Fitting a nanobody to the active-site face of thioredoxin

The surface around the active site of thioredoxin offers a binder a mixed chemical problem. An exposed tryptophan, prolines and aliphatic side chains need nonpolar cover, while the backbone groups and charged residues among them give up water readily only for another polar partner. Here a nanobody (VHH) faces that surface on a thioredoxin from Actinomycetota. All structures and outcomes are model predictions, not experimental results.

Target sequence: MGRVAWQALAVREVTDASFQREVLEASEPVIVDFWAPWCGPCRAVEPVLAELERVHAGKVAFAKLNIDENIETASRFSVLSIPTTILFEDGRPQETVIGARPRGHYERAWARWLGAET

Starting nanobody: QVQLQESGGGLVQAGGSLRLSCAAAGRITSKSRMGWFRQAPGKEREFVGTMNADGTTAYYADSVKGRFIISRDNAKNTVYLQMNSLKPEDTAVYYCAAFVDDPDENAYRFYWGQGTQVTVSS

A model of the two together, with the target as the first chain:
């Protein structure tokens, strides 16, 4: 596995052009991180989401969308704050978390899809 | 404090042009990402266009691409929307917006102004 773009492997990017196919038409739930490179809190949450993806692989998919370059999708789903994470299931938004939160907050918000109650 | 004030709306004939202005103040600076949204009667608010934080790149909705131009004057902390080749479907309240740091939410939030009405008659 190339070290070249290793990280695209952790949380893949989606765009206005690919969102329908990769998120709305996905057969599994997809959590989309709406972010921007200039957003400090967005960068602070990245390691949290990457770890959740690793721990919960196979239960949900993770993707990210850069709102600077993909404003149509952000507007369509009323993303008025970043970072914002939205869980999509069966083509519909199901759960939204606004702002950078601790890992436990995400686990509680998505508990139904992550398959575990603790 | 966040302050955004739109101006320049009005009635214009189809095919005409109009220029909207948005004066920003408070926590909105020349480094803040700014843009324009609009809301027609009975419709959801929709994206018109945005300009990235340093003012070098703008993104537009397909419905206005090629007809609308966003620019900003950082010395005046003002963003503009030049609307050309206006159509009746461009009729809406136009809102200036900015992303502003919201440390209480560990986020950046969109703030809107009060809006300015643009009416395009056929």
């Amino acid at each position: 596995m190339g070290r070249v773009a290793w990280q695209a492997l952790a949380v893949r990017e989606v765009t206005d052009a690919s969102f329908q196919r990769e998120v709305l038409e996905a057969s599994e739930p997809v959590i989309v991180d709406f972010w921007a490179p200039w957003c400090g809190p967005c960068r602070a949450v990245e390691p949290v989401l990457a770890e959740l993806e690793r721990v919960h692989a196979g239960k949900v998919a993770f993707a990210k969308l850069n709102i600077d370059e993909n404003i149509e999708t952000a507007s369509r789903f009323s993303v008025l704050s970043i970072p914002t994470t939205i869980l999509f299931e069966d083509g519909r938004p199901q759960e939204t978390v606004i702002g950078a939160r601790p890992r436990g907050h995400y686990e509680r918000a998505w508990a139904r899809w992550l398959g575990a109650e603790t | 404090q966040v302050q955004l004030q739109e101006s320049g709306g009005g009635l214009v004939q189809a095919g005409g042009s109009l220029r909207l202005s948005c004066a920003a103040a408070g926590r909105i600076t020349s480094k803040s990402r700014m843009g324009w949204f609009r809301q027609a009667p009975g419709k959801e608010r929709e994206f018109v266009g945005t300009m990235n934080a340093d003012g070098t790149t703008a993104y537009y909705a397909d419905s206005v691409k090629g007809r609308f131009i966003i620019s900003r004057d950082n010395a005046k902390n003002t963003v503009y929307l030049q609307m050309n080749s206006l159509k009746p479907e461009d009729t809406a309240v136009y809102y200036c917006a900015a992303f502003v740091d919201d440390p209480d939410e560990n986020a950046y939030r969109f703030y809107w102004g009060q809006g300015t009405q643009v009416t395009v008659s056929s």

Numbering runs sequentially along each chain, not by an antibody scheme. Each variant is made from and compared with the reference, the best design so far, and every mutation is in the nanobody. At the start, its CDR3 loop runs along target Leu80, Ile82 and Ala100, pairing backbone with backbone, while its Arg33 and Glu105 form salt bridges to target Asp68 and Arg101.

If N106G is introduced, predicted binding is impaired. In the reference, Asn106 of CDR3 packs against target Ala100 and adds a hydrogen bond to the backbone pairing there. With glycine, which has no side chain and loosens the loop, the model finds no reliable pose.

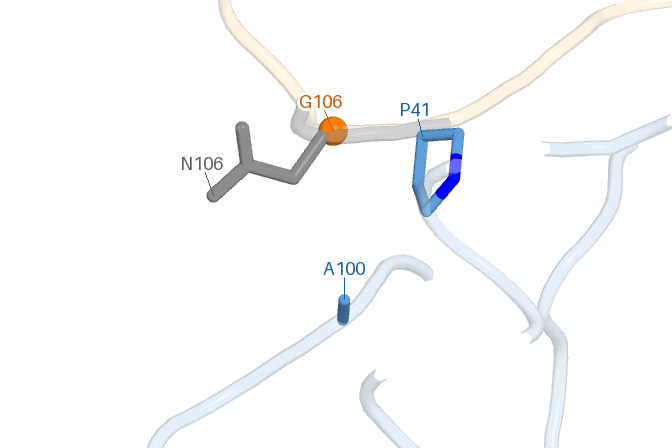
N106G near target Pro41 and Ala100, with the old side chain gray, the new one orange and target residues blue. The close-ups each come from a single predicted structure, whose polar contacts are dashed; a bond that most other predictions lack is treated as absent in the text.

For Y59I, R109G and F110W together, the model's call is weaker binding. Ile59 in CDR2 trades the tyrosine's contacts with target Asp68 and Glu69 for Ile71. Position 109 stays peripheral and Trp110 keeps the backbone bond to target Leu80, but nanobody Arg33 leaves target Trp38. No one mutation can be singled out.

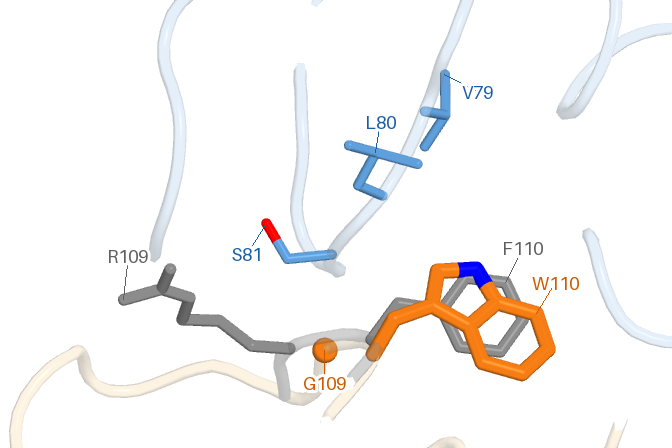
F110W and R109G beside target Val79, Leu80 and Ser81.

Per the model, Y59W with E105R and A107S probably lowers affinity. Arg105 forfeits the salt bridge to target Arg101, Trp59 only grazes target Asp68, and Ser107 adds no firm contact. Nanobody Asn106 also loses a hydrogen bond to target Ala100, so several attractions go unreplaced.

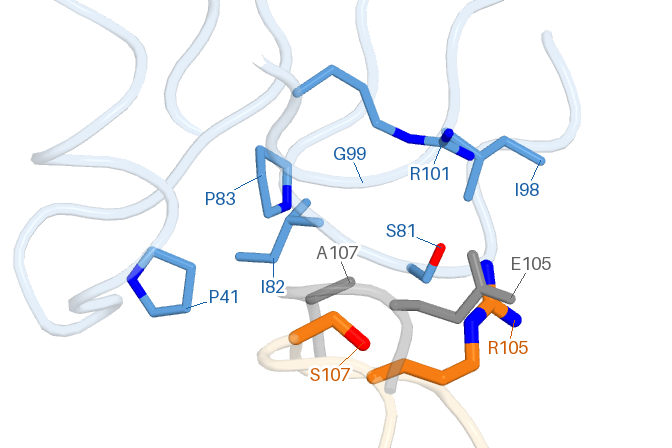
A107S and E105R near target Pro41, Pro83, Ile98 and Arg101.

Under N106I, computed affinity moves downward, and no dependable pose emerges. Isoleucine restores the bulk that glycine lacks but has no amide. Together the two variants suggest that asparagine's polarity or shape suits the backbone at target Ala100.

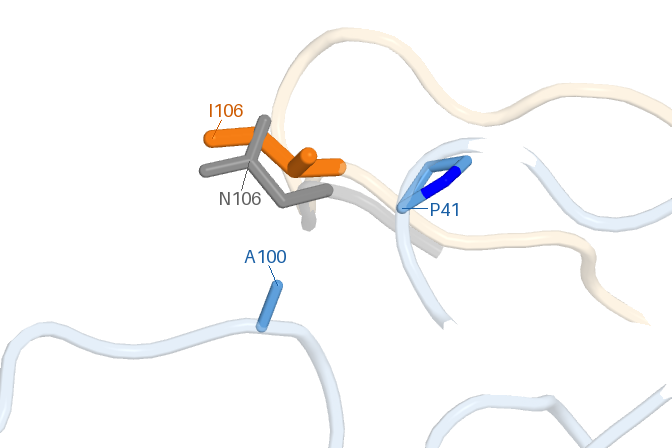
N106I near target Pro41 and Ala100.

If R33E, F99Y and Y108W are introduced, the predicted verdict is impairment. All three original residues touch target Trp38, and the variant has no settled pose. Glu33 would turn the salt bridge with target Asp68 into a repulsion, although the two enlarged CDR3 rings may also contribute.

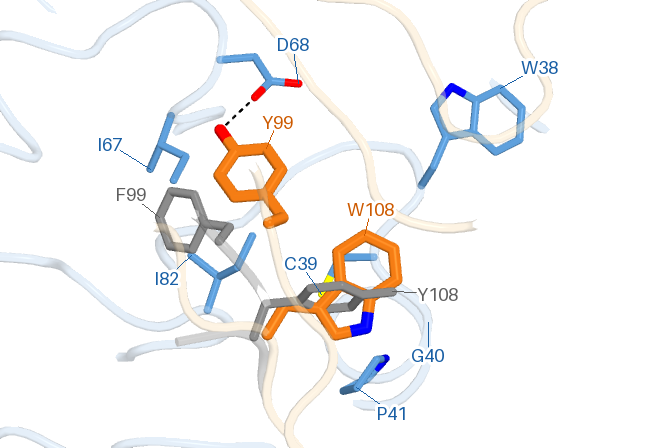
Y108W and F99Y near target Trp38, Pro41 and Asp68.

The model's call for T50I is stronger binding. Thr50 in CDR2 has no consistent partner, whereas isoleucine reaches target Ile71, and nanobody Phe99 gains contact with target Ser81 and Ile82. Exchanging a hydroxyl for a longer hydrocarbon branch plausibly buries more nonpolar surface. This variant becomes the reference.

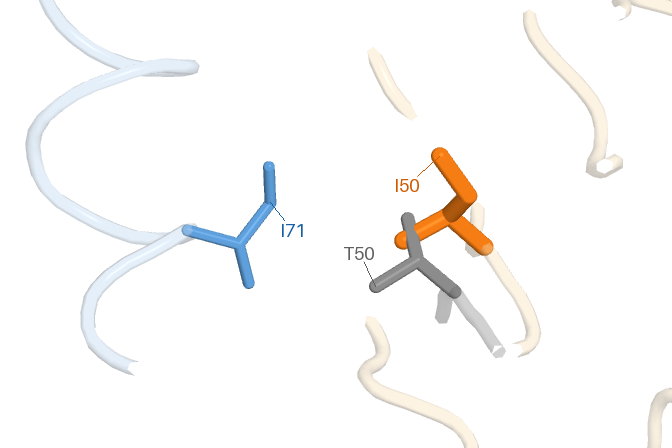
T50I beside target Ile71.

Per the model, R33W with E105Y and R109N probably boosts affinity. Both salt bridges disappear. Trp33 in CDR1 packs against target Trp38, Tyr105 lies on target Ile98 and pairs its backbone with target Ala100, and Asn109 only brushes target Ser81, where arginine had packed. The pose shifts, leaving nanobody Ile50 and Tyr59 against target Trp38 as well. Aromatic packing may outweigh ion pairs that compete with water, though the credit belongs to the set. All three mutations join T50I in the reference.

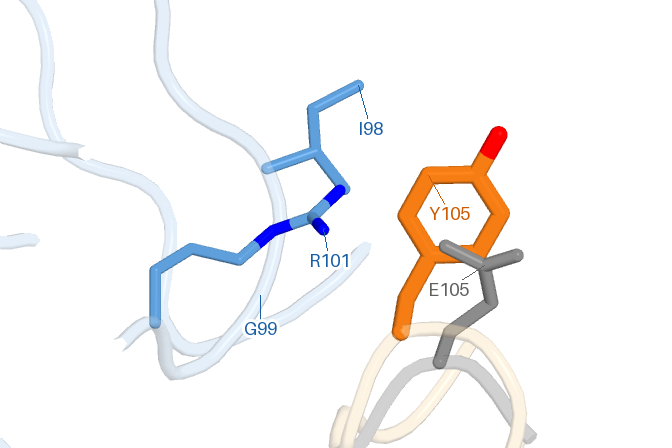
E105Y near target Ile98, Gly99 and Arg101.

Under F99Y, predicted affinity falls. Tyrosine keeps the contact with target Trp38, adds target Ile67 and Ile82, and hydrogen bonds to target Asp68. Meanwhile nanobody Phe110 loses target Ile67, Ser81 and Ile82. The new contacts seem to come at a neighbor's expense.

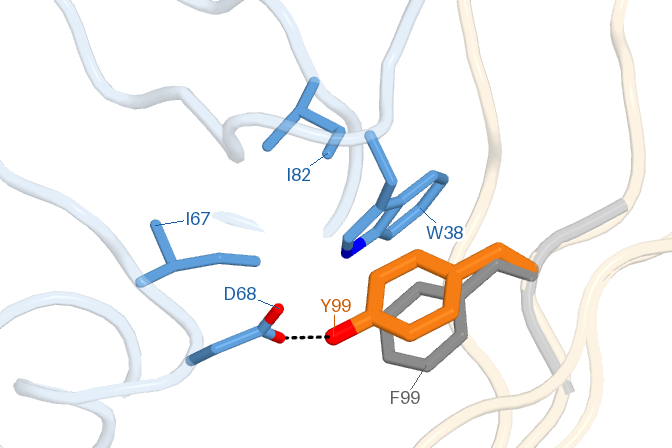
F99Y among target Trp38, Ile67, Asp68 and Ile82.

If Y59W, Y108L and N109D are introduced, predicted binding is severely impaired. Leu108 keeps the backbone bond to target Ile82 but, along with nanobody Asn106, loses target Pro41. Trp59 stays on target Trp38, and Asp109 gains a hydrogen bond to target Ser81. Uncovering the proline may cost something, but these contacts do not explain so large a drop.

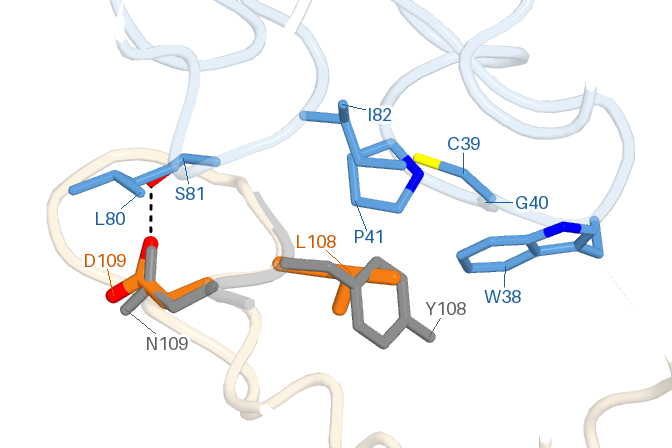
Y108L and N109D near target Trp38, Pro41 and Ser81.

For Y105E, A107E and Y108H, the model's call is much weaker binding, with no credible pose. The variant removes the tyrosines that cover target Ile98 and Pro41 and puts a carboxylate between them, close to target Ile82 and Pro83. Such a polar loop is probably a poor match for this largely nonpolar surface.

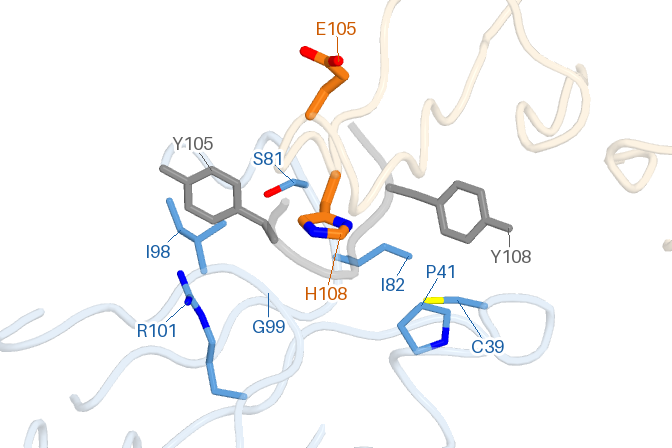
Y108H and Y105E, laid onto the earlier design's pose, near target Pro41, Ile82, Ile98 and Arg101.

Per the model, Y59W alone probably lowers affinity. The larger ring retains target Trp38 and also reaches target Pro37. The contacts leave the loss unexplained, and show that touching more of the target is no guarantee of a gain.

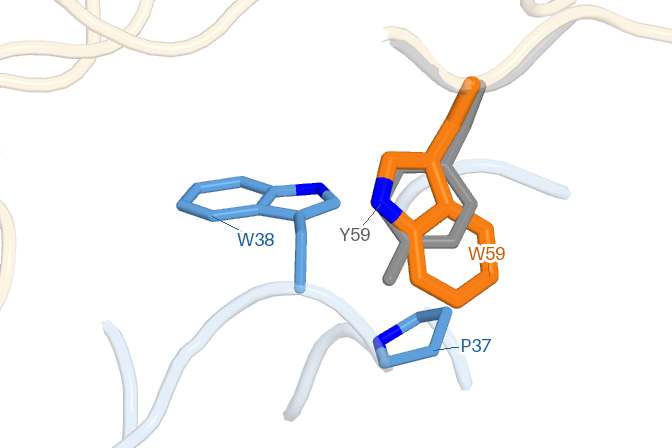
Y59W beside target Pro37 and Trp38.

Under A107L, computed affinity declines. Alanine sits lightly among target Pro41, Ser81, Ile82, Pro83 and Gly99. Leucine presses on target Ser81 and Gly99, and nanobody Tyr105 loses both its packing on target Ile98 and its backbone bond to target Ala100. The extra volume appears to lever the loop away.

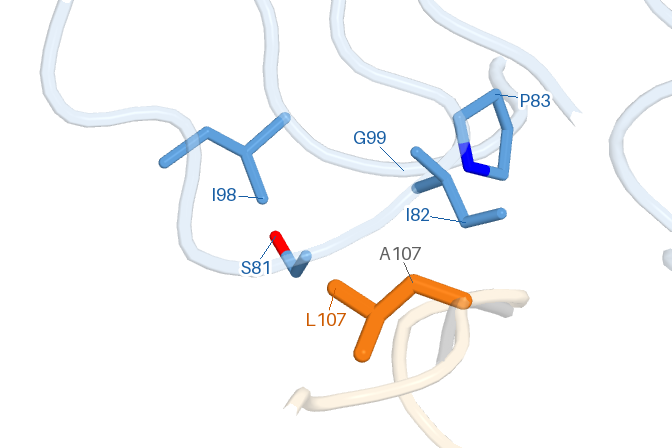
A107L among target Ser81, Pro83, Ile98 and Gly99.

If I50L, Y105V and Y108H are introduced, the predicted verdict is heavy impairment, and no pose can be trusted. The variant reshapes one contact with target Trp38 and shrinks the side chains over target Ile98 and Pro41. Lost tyrosine surface is a plausible cause, but the effects cannot be separated.

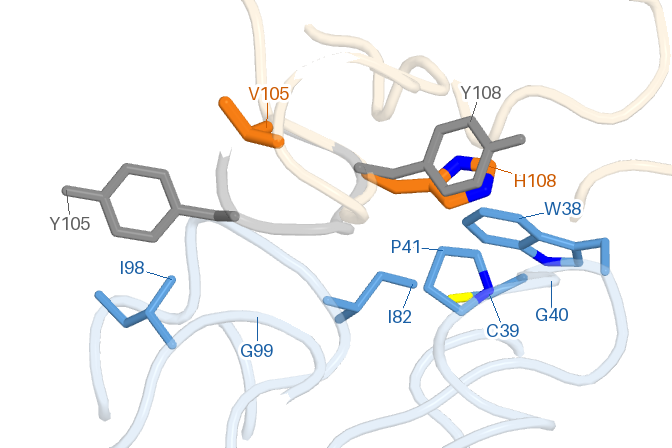
Y108H and Y105V near target Trp38, Pro41 and Ile98.

The model's call for F110W is far weaker binding. Phe110 now nestles among target Ile67, Val79, Leu80, Ser81 and Ile82, with a backbone bond to Leu80. Tryptophan yields no convincing pose, although it did in the earlier variant with Y59I and R109G. The closer fit of the present reference may leave no room for an indole.

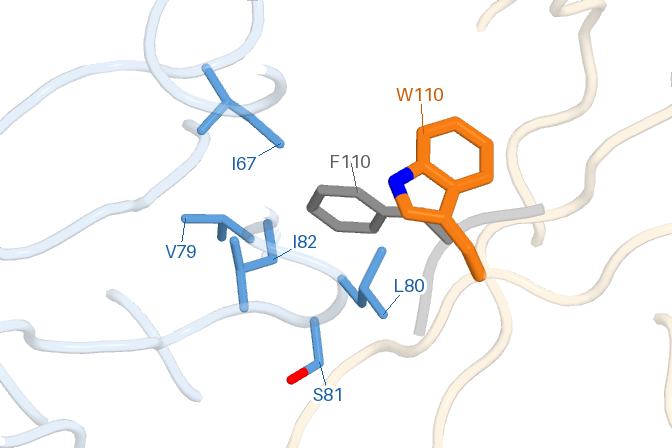
F110W among target Ile67, Val79, Leu80, Ser81 and Ile82.

Per the model, the reversion I50T probably reduces affinity. Isoleucine packs against target Trp38, which threonine scarcely reaches. The longer nonpolar side chain is thus favored in both poses, even though its partner has changed.

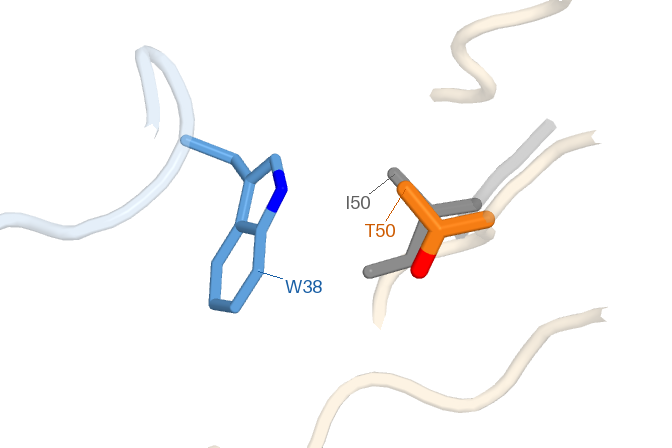
I50T beside target Trp38.

Under N109S, predicted affinity drops. Both side chains only skim target Leu80 and Ser81, so the contacts offer no explanation. An effect on the shape of CDR3 is possible.

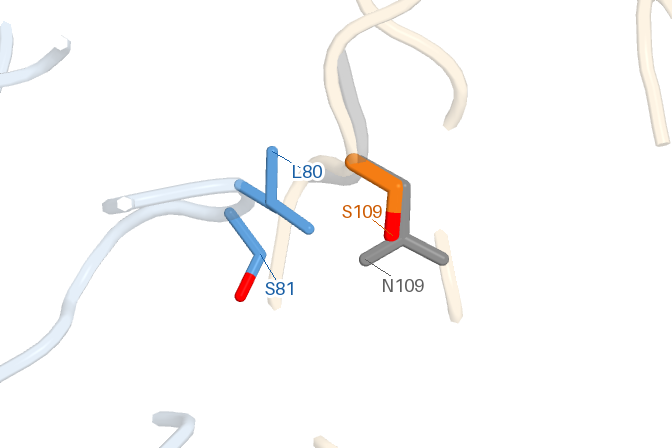
N109S near target Leu80 and Ser81.

If F99Y, Y108L and F110L are introduced, predicted binding is about unchanged, and the reference stands. Leu108 gives up target Pro41 and Leu110 loses the phenylalanine's packing, but both keep their backbone bonds. Tyr99 extends to target Ile67 and Ile82, and nanobody Asn109 hydrogen bonds to target Ser81. Since F99Y alone is unfavorable, the smaller residue at 110 may be making room for it. Evidently Tyr108 and Phe110 are replaceable in some combinations.

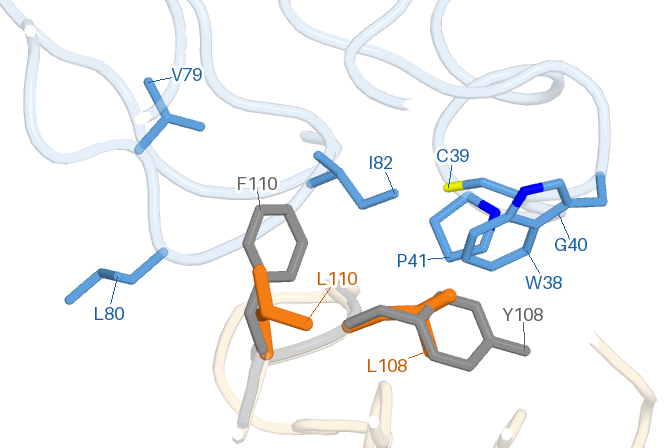
Y108L and F110L near target Trp38, Pro41, Leu80 and Ile82.

For W33L, the model's call is much weaker binding. Leucine still touches target Trp38, but the framework resettles: nanobody Phe47 moves from target Asp68 to Ile71, and nanobody Glu44 leaves target Glu72. The broad indole probably both covers the target's tryptophan and sets the angle of approach.

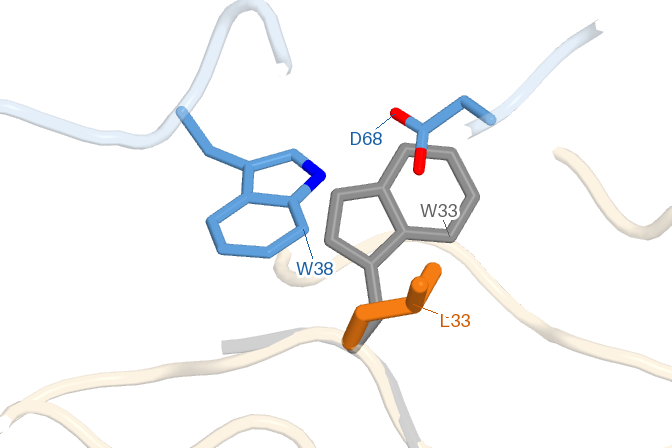
W33L near target Trp38 and Asp68, with the old binder laid onto the new pose.

Per the model, Y59V probably lowers affinity. Tyrosine rests on target Trp38, while valine makes no lasting contact and seems too short. With tryptophan also disfavored, tyrosine is the best fit tried here.

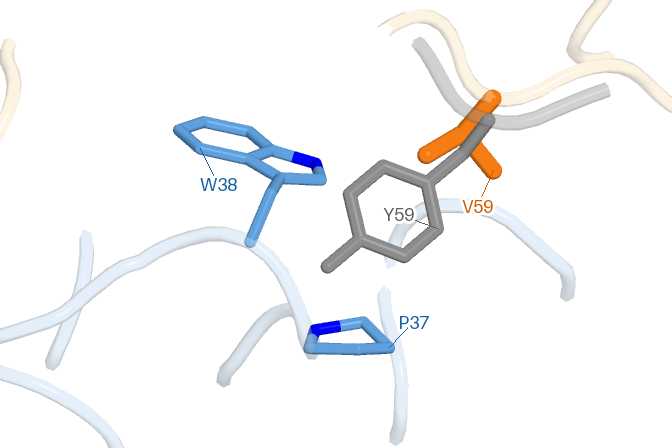
Y59V near target Pro37 and Trp38.

The best design overall carries R33W, T50I, E105Y and R109N. It is predicted to bind far better than the starting nanobody, with moderate confidence in the modelled interface.

Final nanobody: QVQLQESGGGLVQAGGSLRLSCAAAGRITSKSWMGWFRQAPGKEREFVGIMNADGTTAYYADSVKGRFIISRDNAKNTVYLQMNSLKPEDTAVYYCAAFVDDPDYNAYNFYWGQGTQVTVSS

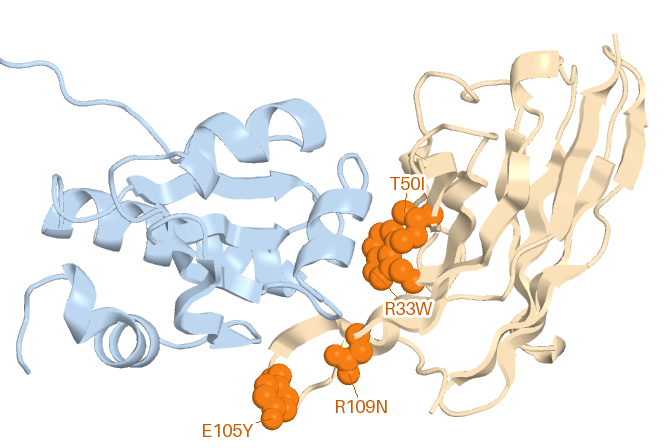
The final complex, with the target pale blue, the nanobody pale orange and side chains that differ from the start as orange spheres.

The predictions favor a binder that surrounds target Trp38 with aromatic and aliphatic side chains, here Trp33, Ile50, Tyr59, Phe99 and Tyr108. They also favor a CDR3 that pairs its backbone with target Leu80, Ile82 and Ala100. Along that loop, the preferred residues are tyrosine at 105 over target Ile98, asparagine at 106 and 109, a small alanine at 107, and phenylalanine at 110 against target Ile67 and Val79. The nanobody framework adds cover for target Ile71, and neither starting salt bridge is required.

The same predictions discourage shortening the side chains at 33, 50 and 59, enlarging those at 59, 107 and 110, and stripping both tyrosines from 105 and 108. A new contact or hydrogen bond is best judged by what it displaces, because neighboring residues compete for the same small surface.